# Reshaping an antibody interface with a Pseudomonas DUF5629 protein

The target was a DUF5629 domain-containing protein from the Pseudomonas syringae group, and the binder was an antibody Fv.

Target sequence: MTTTPTTLLAALEATTMLEIDGLHAWDFSLGDELNVECMDGRERKVWRFSKAQVDAATFDESLQSWVINDGNADHRIICLDAFTPSDEDDSAQD

Starting design: VH: QVQLQQSGAELMKPGASVKISCKATGYSNVGLVIAWVKQRPGHGLEWIGEILVRPGRTNYNEKFKGKATFTADTSSNTAYMQLSSLTSEDSAVYYCARLLKLYNVFKYWGQGTTLTVSS VL: DIQMTQTTSSLSASLGDRVTISCRASQDIDGYLNWYQQKPDGTVKLLIYYTDFLQSGVPSRFSGSGSGTDYSLTISNLEQEDIATYFCQQGYSEPLTFGGGTKLEIK

Predicted structure:
């Protein structure tokens, strides 16, 4: 994973895990819409974005995140590589 | 919403190879990780590994490297597991499942495929 | 490898009972513990993820608890449809591993 994706769609295709607005998504999928599902404590939160909204997303170099608008507000998405919790201990160094 | 439909039961001879399919319906293959699980009586459930269907990135349990090979067809949203050099130890029910990596949880399961290896 | 132990392989209970199924990990798994139900016909479904989050569509009579190495699944007000084998599974480290299962029968 040495190349920077040029679109949010390309980044989503290369990742198994993501964050949206600081929350880790436990499930996400792209059908007719991008659906992102998180648990915020015990509250289930779901974001839905059209394919056009995904296509319009832009990468913010200063915050290293994708900005996507749902028609009302901007949301920030970070695409993460797949990992296990134990891998995080090994890779948390610098 | 997501359904995983597996191919039918297989009866195979030792030394042969078999390919089991798992078709995902209900959404596109973005974020689709399909895991494979083996169930034998007396040996419980064993995770074999998984494939990210698009772009086809694989991750294998070391125990099954050389036995199992994963591929995928993104146009049909189908994952495949090939088992090679079959022995009686490969006789089992094999499940595919949608794997969610945050908690490493098997959210949706296919119906299972019974493989019988006998001479 | 993390070994998952369900010391009770088989359990008999009456309709309406409260039952608890135990699962122990060979090391601390930090709450990365999931529960599955396998019906007699082989159908498997997720019940509980990350210790105590209830999967959508699963009846609220199912609950999970635990921490560290010790986890449990509780079924309150047992119903006929709860005849199944219950498996725990750790998601903390690879290889992902399952408990041996606890078969629940209604007497």
């Amino acid at each position: 994973m040495t190349t920077t994706p040029t679109t949010l769609l390309a980044a989503l295709e290369a990742t198994t895990m993501l964050e949206i607005d600081g929350l880790h998504a436990w499930d996400f999928s792209l059908g007719d819409e991008l659906n992102v599902e998180c648990m915020d404590g015990r509250e289930r939160k779901v974001w839905r974005f059209s394919k056009a909204q995904v296509d319009a997303a832009t990468f913010d170099e200063s915050l290293q995140s994708w900005v996507i608008n749902d028609g009302n507000a901007d949301h920030r998405i970070i695409c993460l590589d797949a990992f296990t919790p134990s891998d995080e201990d090994d890779s948390a160094q610098d | 919403q997501v359904q995983l439909q597996q191919s039918g039961a297989e009866l195979m001879k030792p030394g042969a190879s078999v390919k089991i399919s798992c078709k995902a319906t209900g959404y596109s293959n973005v974020g689709l990780v399909i895991a494979w699980v083996k169930q034998r009586p007396g040996h419980g459930l064993e995770w074999i590994g998984e494939i990210l269907v698009r772009p086809g990135r694989t991750n294998y349990n070391e125990k099954f490297k050389g036995k199992a090979t994963f591929t995928a067809d993104t146009s049909s949203n189908t994952a495949y597991m090939q088992l090679s050099s079959l022995t009686s130890e490969d006789s089992a029910v094999y499940y595919c499942a949608r794997l969610l990596k945050l908690y490493n949880v098997f959210k949706y399961w296919g119906q299972g495929t019974t493989l019988t290896v006998s001479s | 490898d993390i070994q998952m132990t369900q010391t009770t392989s088989s359990l008999s209970a009456s309709l309406g009972d409260r039952v608890t199924i135990s699962c122990r990990a060979s090391q601390d798994i930090d709450g990365y513990l999931n529960w599955y139900q396998q019906k007699p016909d082989g159908t498997v479904k997720l019940l509980i993820y990350y210790t105590d989050f209830l999967q959508s569509g699963v009846p609220s009579r199912f609950s999970g608890s635990g921490s560290g190495t010790d986890y449990s699944l509780t079924i309150s007000n047992l119903e006929q449809e709860d005849i199944a084998t219950y498996f725990c599974q750790q998601g903390y480290s690879e290889p992902l591993t399952f408990g041996g299962g606890t078969k629940l029968e209604i007497k």

Nothing was tested at the bench; all structures and binding effects were computed. Antibody residues are labelled heavy or light and numbered sequentially along each chain; other numbered residues belong to the target.

The starting design lay across a helix, a strand and nearby loops. The first heavy-chain loop, CDR-H1, met Leu12 on the helix and Phe28 to Leu30 on the strand. CDR-H2 reached Glu13 and Thr16, while CDR-H3 gathered around Trp26 and Asp27. The light chain touched Trp26, Met39 and Arg42. Each round was built on the best design so far, the working design, and compared with it.

## The helix and neighbouring strand

Round 1 changed heavy Arg54 to Gln. The arginine had packed against Glu13 and formed a salt bridge with it. The variant was predicted to bind no differently and was not kept. Glutamine retained the packing without the charge, suggesting that this salt bridge added little.

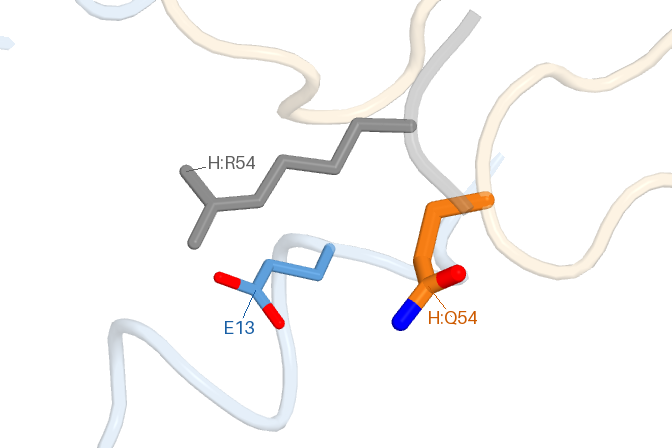
Heavy Arg54 to Gln beside Glu13, with the old side chain gray, the new one orange and target residues blue. The close-ups each come from a single predicted structure, whose polar contacts are dashed; the text goes by what most predictions agree on, which may be fewer bonds.

Round 2 combined heavy Ser28 to Thr with heavy Asn29 to Arg. The serine had hydrogen-bonded to the Leu30 backbone, while the asparagine had no steady contact. The variant was predicted to bind more tightly and became the working design. Threonine kept one bond to Leu30 and touched Ser29. Arginine packed against Leu9 and Leu30, paired with Glu13 and made a backbone bond to Leu30. Bridging helix and strand may have helped, but neither swap was tried alone.

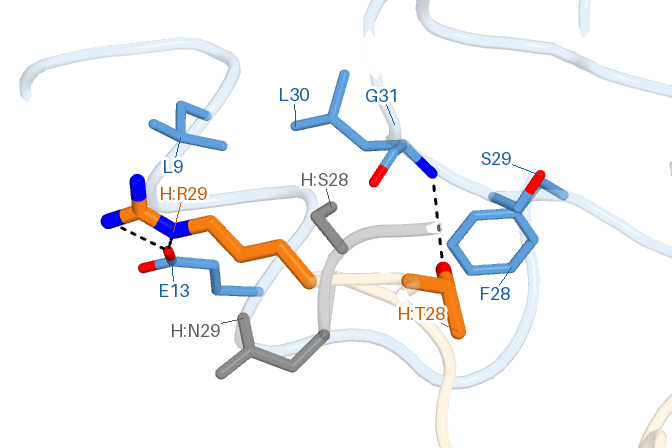
Heavy Ser28 to Thr and Asn29 to Arg near Leu9, Glu13, Ser29 and Leu30.

## Around Thr16 and Trp26

Round 3 changed heavy Lys101, which rested on Thr16 and Met17, to Tyr. The modelled association was weaker, so lysine stayed. Tyrosine kept Thr16 but traded Met17 for Ala82 and Phe83. The pose shifted, and heavy Val30 lost Leu12. The rigid ring may have been harder to accommodate than a flexible chain.

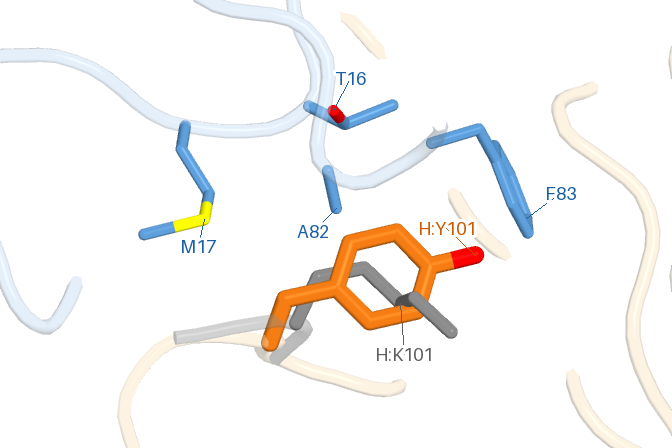
Heavy Lys101 to Tyr with Thr16, Met17, Ala82 and Phe83.

Round 4 changed light Tyr49, a framework residue lying against Trp26, to Lys. The complex was expected to be as stable as before, and tyrosine was retained. Lysine also packed on Trp26, although the pose shifted and other contacts came and went. An aromatic ring seemed dispensable here.

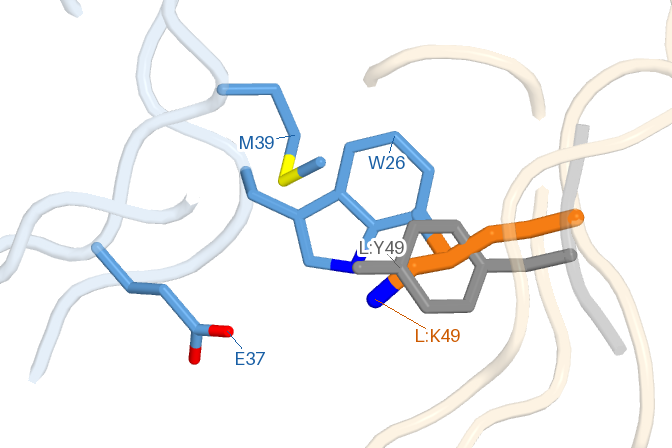
Light Tyr49 to Lys near Trp26, Glu37 and Met39.

## Along the strand and its flanks

Round 5 paired heavy Arg29 to Tyr with heavy Leu100 to Phe. The arginine had linked Leu9, Glu13 and Leu30; the leucine had covered Trp26 and Asp27. The model made this a far looser binder, and it was dropped. Phenylalanine kept the leucine's partners, but tyrosine only grazed Leu30. Either the lost helix contacts or the added bulk could have been responsible.

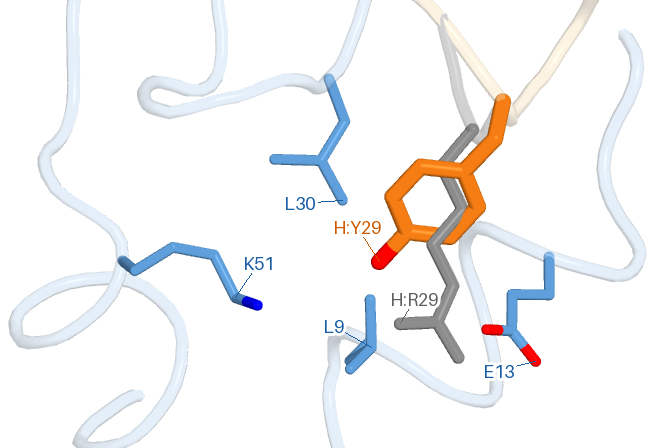
Heavy Arg29 to Tyr near Leu9, Glu13 and Leu30.

Round 6 combined heavy Leu102 to Val with light Asp52 to Glu. The leucine had touched His24 and Trp26, and the aspartate had paired with Arg42. Predicted binding deteriorated, so neither swap was kept. Valine traded His24 for Met17, while glutamate preserved the salt bridge but lost a backbone hydrogen bond to Arg42. Side-chain length may have mattered at either site.

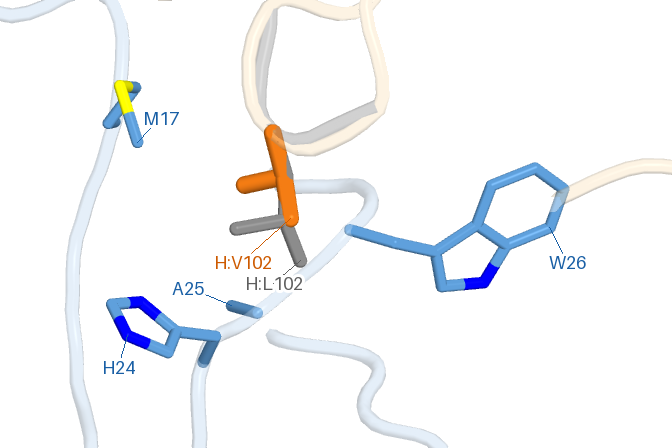
Heavy Leu102 to Val near Met17, His24 and Trp26, with the old binder laid onto the new pose.

Round 7 changed heavy Arg29 to Lys, again altering the residue spanning Leu9, Glu13 and Leu30. The computed interface held about equally well, and arginine stayed. Lysine only brushed Glu13 and Leu30, so the arginine's particular contacts seemed unnecessary. A flexible, positive side chain may have sufficed.

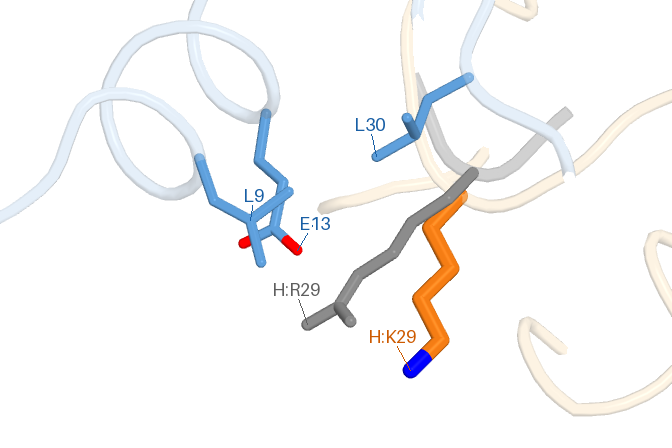
Heavy Arg29 to Lys beside Leu9, Glu13 and Leu30.

Round 8 returned heavy Thr28 to Ser and changed heavy Pro55 to Ile. The threonine had touched Ser29 and bonded to the Leu30 backbone; the proline had hardly reached Glu13. The variant was predicted to bind more tightly, and both swaps were carried forward. Serine made only faint contact, whereas isoleucine settled against Ala14, as did heavy Leu52. Hydrophobic cover over that small helix residue was a plausible benefit, though the swaps were not separated.

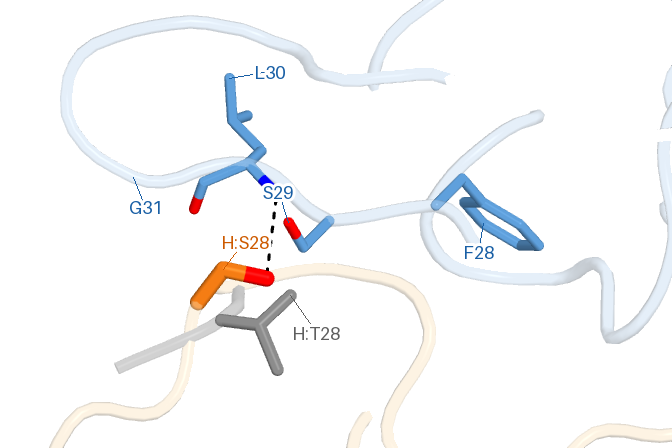
Heavy Thr28 to Ser alongside Phe28, Ser29, Leu30 and Gly31.

Round 9 changed light Tyr49 to Met and light Asp52 to Gln. Their partners had been Trp26 and Arg42, respectively. The predicted hold on the target was weaker, and the pair was discarded. Methionine still packed on Trp26, but neutral glutamine scarcely met Arg42. Since the tyrosine had proved replaceable by lysine, the missing salt bridge was the likelier cause.

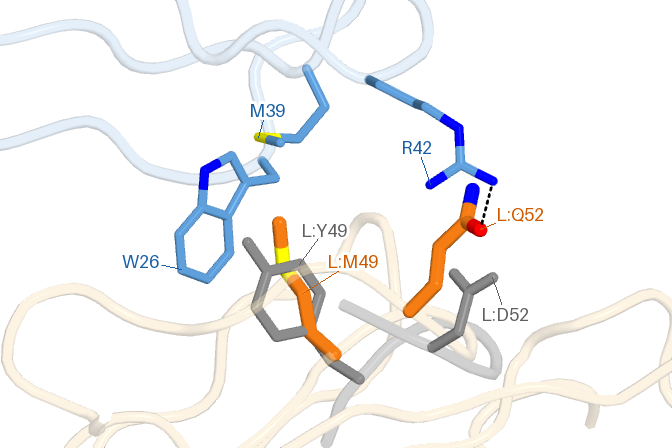
Light Tyr49 to Met and Asp52 to Gln with Trp26, Met39 and Arg42.

Round 10 changed heavy Arg29 to Pro. The arginine had still touched Leu9, Glu13 and Leu30, including its backbone bond to the last. The complex was expected to be much less stable, so arginine remained. Proline made no lasting contact, and neighbouring heavy Val30 lost Phe28 and Ser29. Proline lacks a backbone NH and restricts the chain, which probably disturbed the loop's fit along the strand.

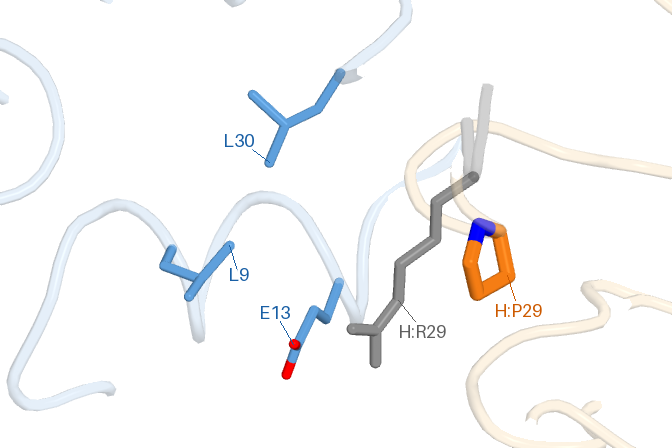
Heavy Arg29 to Pro near Leu9, Glu13 and Leu30.

## The end of the helix

Round 11 combined heavy Leu52 to Phe with heavy Arg57 to Tyr. The leucine had packed on Ala14 and Thr16. The arginine had bonded to the backbones of Ala14 and Asp81 and formed a salt bridge with Asp81. Modelled binding was far looser, and the variant was set aside. The pose moved, phenylalanine kept only Thr16, and tyrosine merely skimmed Thr84. Both crowding and lost polar bonds could have contributed.

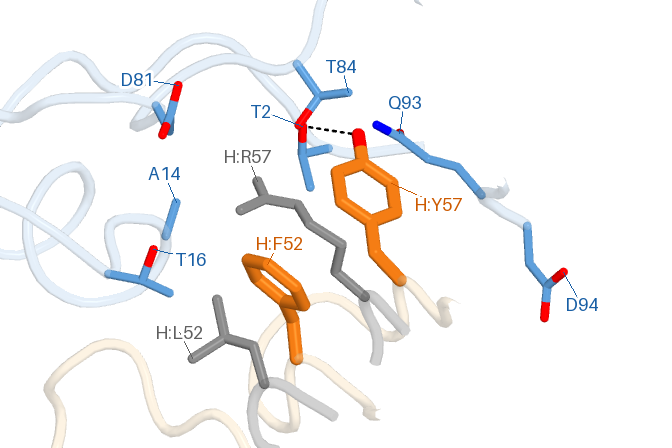
Heavy Arg57 to Tyr and Leu52 to Phe near Ala14, Thr16, Asp81 and Thr84.

Round 12 changed heavy Leu52 to Phe alone, at its seat on Ala14 and Thr16. Predicted binding fell sharply, and leucine stayed. The ring touched Ala14, Thr15 and Thr16, but heavy Arg54 lost its packing on Glu13 and heavy Arg57 its bond to Ala14. The extra bulk apparently displaced its neighbours, showing how a residue can gain contacts at the expense of the whole interface.

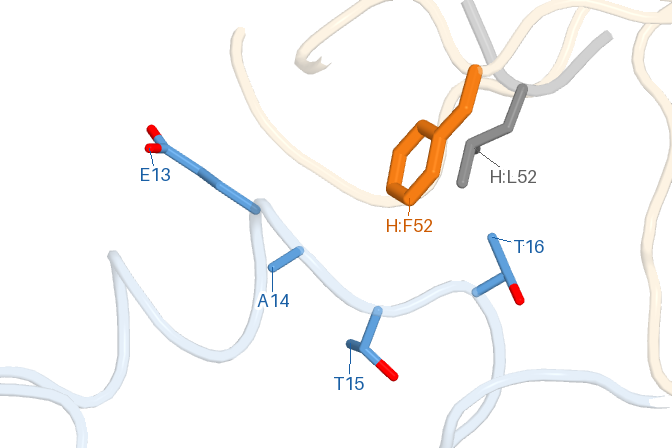
Heavy Leu52 to Phe against Glu13, Ala14, Thr15 and Thr16.

Round 13 paired heavy Leu52 to Ile with light Asp52 to Ser, altering the contacts with Ala14, Thr16 and Arg42. The interface was predicted to bind far worse, and both swaps were dropped. Isoleucine lost Ala14, serine lost Arg42, and heavy Arg57 lost its Ala14 bond and Asp81 salt bridge. Isoleucine branches closer to the backbone and may have fitted poorly, but its effect could not be separated from the lost charge.

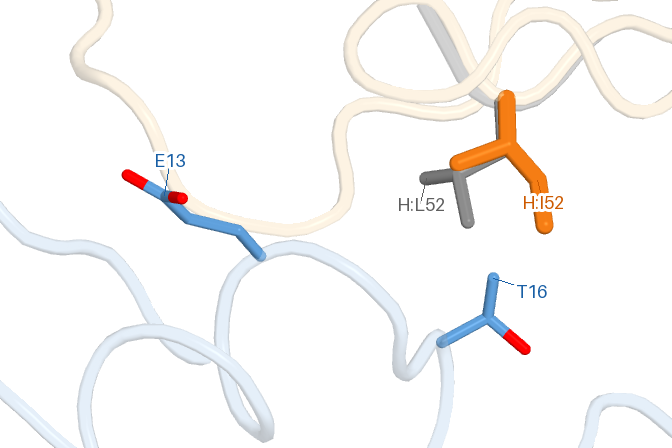
Heavy Leu52 to Ile near Glu13 and Thr16, with the old binder laid onto the new pose.

Round 14 changed heavy Leu52 to Met and heavy Arg98 to Thr. The leucine had covered Ala14 and Thr16; the arginine had paired with Asp27 and bonded to the Phe28 backbone. The variant was predicted to bind less tightly and was not adopted. Methionine added Thr15, but threonine made no steady contact. Heavy Arg57 again lost Ala14, and heavy Arg29 lost Leu9 and its Glu13 salt bridge. Either swap could have loosened the fit.

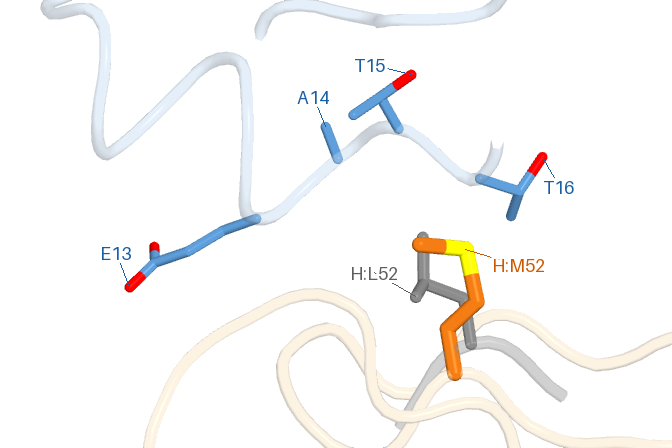
Heavy Leu52 to Met beside Glu13, Ala14, Thr15 and Thr16.

## From His24 to Asp27

Round 15 changed heavy Leu102, which lay against His24 and Trp26, to His. The computed association was stronger, and this became the working design. Histidine kept both partners and added Ala25. Its flat, polar ring probably suited this loop edge between two aromatic residues.

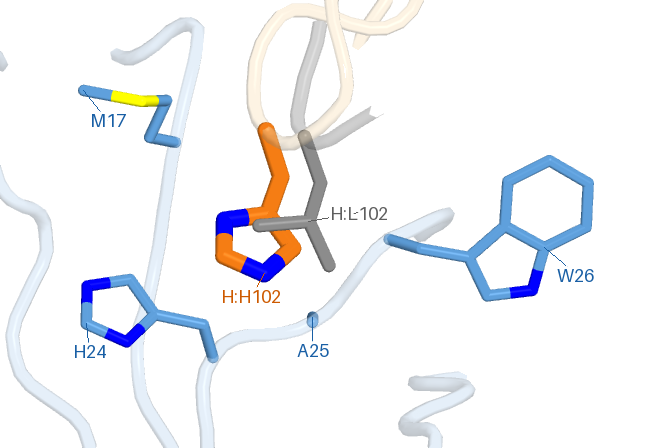
Heavy Leu102 to His with Met17, His24, Ala25 and Trp26.

Round 16 combined heavy Leu100 to Tyr with heavy Val105 to Ile. Both old residues had packed on Trp26, and the leucine also on Asp27. The complex was expected to be much less stable, so the working design stood. Tyrosine added a hydrogen bond to Asp27, but isoleucine lost Trp26, and heavy His102 lost Ala25 and Trp26. Enlarging two residues probably overcrowded the cluster.

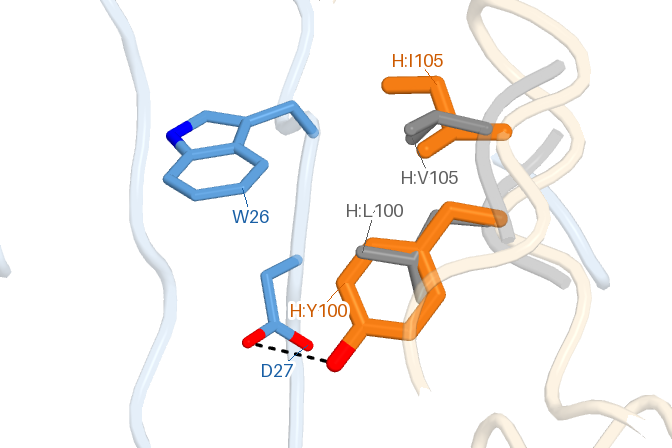
Heavy Leu100 to Tyr and Val105 to Ile beside Trp26 and Asp27.

## The whole interface

The best design came from round 15. It carried heavy Asn29 to Arg, Pro55 to Ile and Leu102 to His, and was predicted to bind far better than the start, with a confidently modelled interface.

Final design: VH: QVQLQQSGAELMKPGASVKISCKATGYSRVGLVIAWVKQRPGHGLEWIGEILVRIGRTNYNEKFKGKATFTADTSSNTAYMQLSSLTSEDSAVYYCARLLKHYNVFKYWGQGTTLTVSS VL: DIQMTQTTSSLSASLGDRVTISCRASQDIDGYLNWYQQKPDGTVKLLIYYTDFLQSGVPSRFSGSGSGTDYSLTISNLEQEDIATYFCQQGYSEPLTFGGGTKLEIK

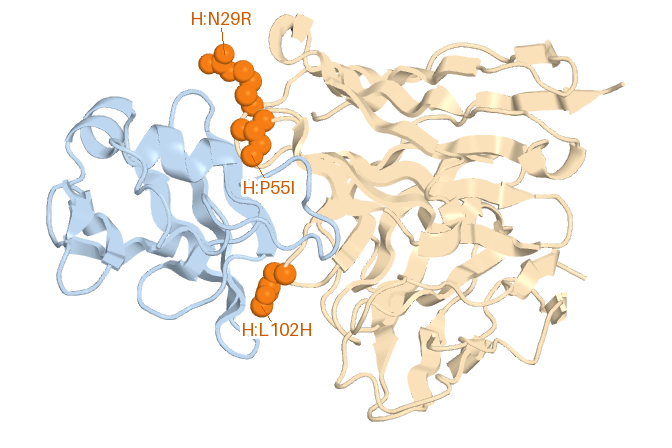
The final complex, with the target pale blue, the binder pale orange and side chains that differ from the start as orange spheres.

Along the helix, the predictions favored aliphatic packing: heavy Val30 against Leu12 and the strand, heavy Leu52 on Ala14 and Thr16, and heavy Ile55 on Ala14. They favored arginine or lysine at heavy position 29, although its contacts were not steady in the final model. Around Trp26, they favored histidine at heavy 102, with heavy Leu100, Tyr103 and Val105 left in place.

The preferred designs also kept heavy Arg57 facing Asp81, heavy Arg98 facing Asp27 and light Asp52 facing Arg42, though these were only ever changed alongside other swaps. Heavy position 54 and light position 49 each tolerated a substitute. The clearest things to avoid, by these predictions, were proline at heavy 29, phenylalanine at heavy 52 and tyrosine at heavy 101, with added bulk at heavy 100 and 105 also suspect.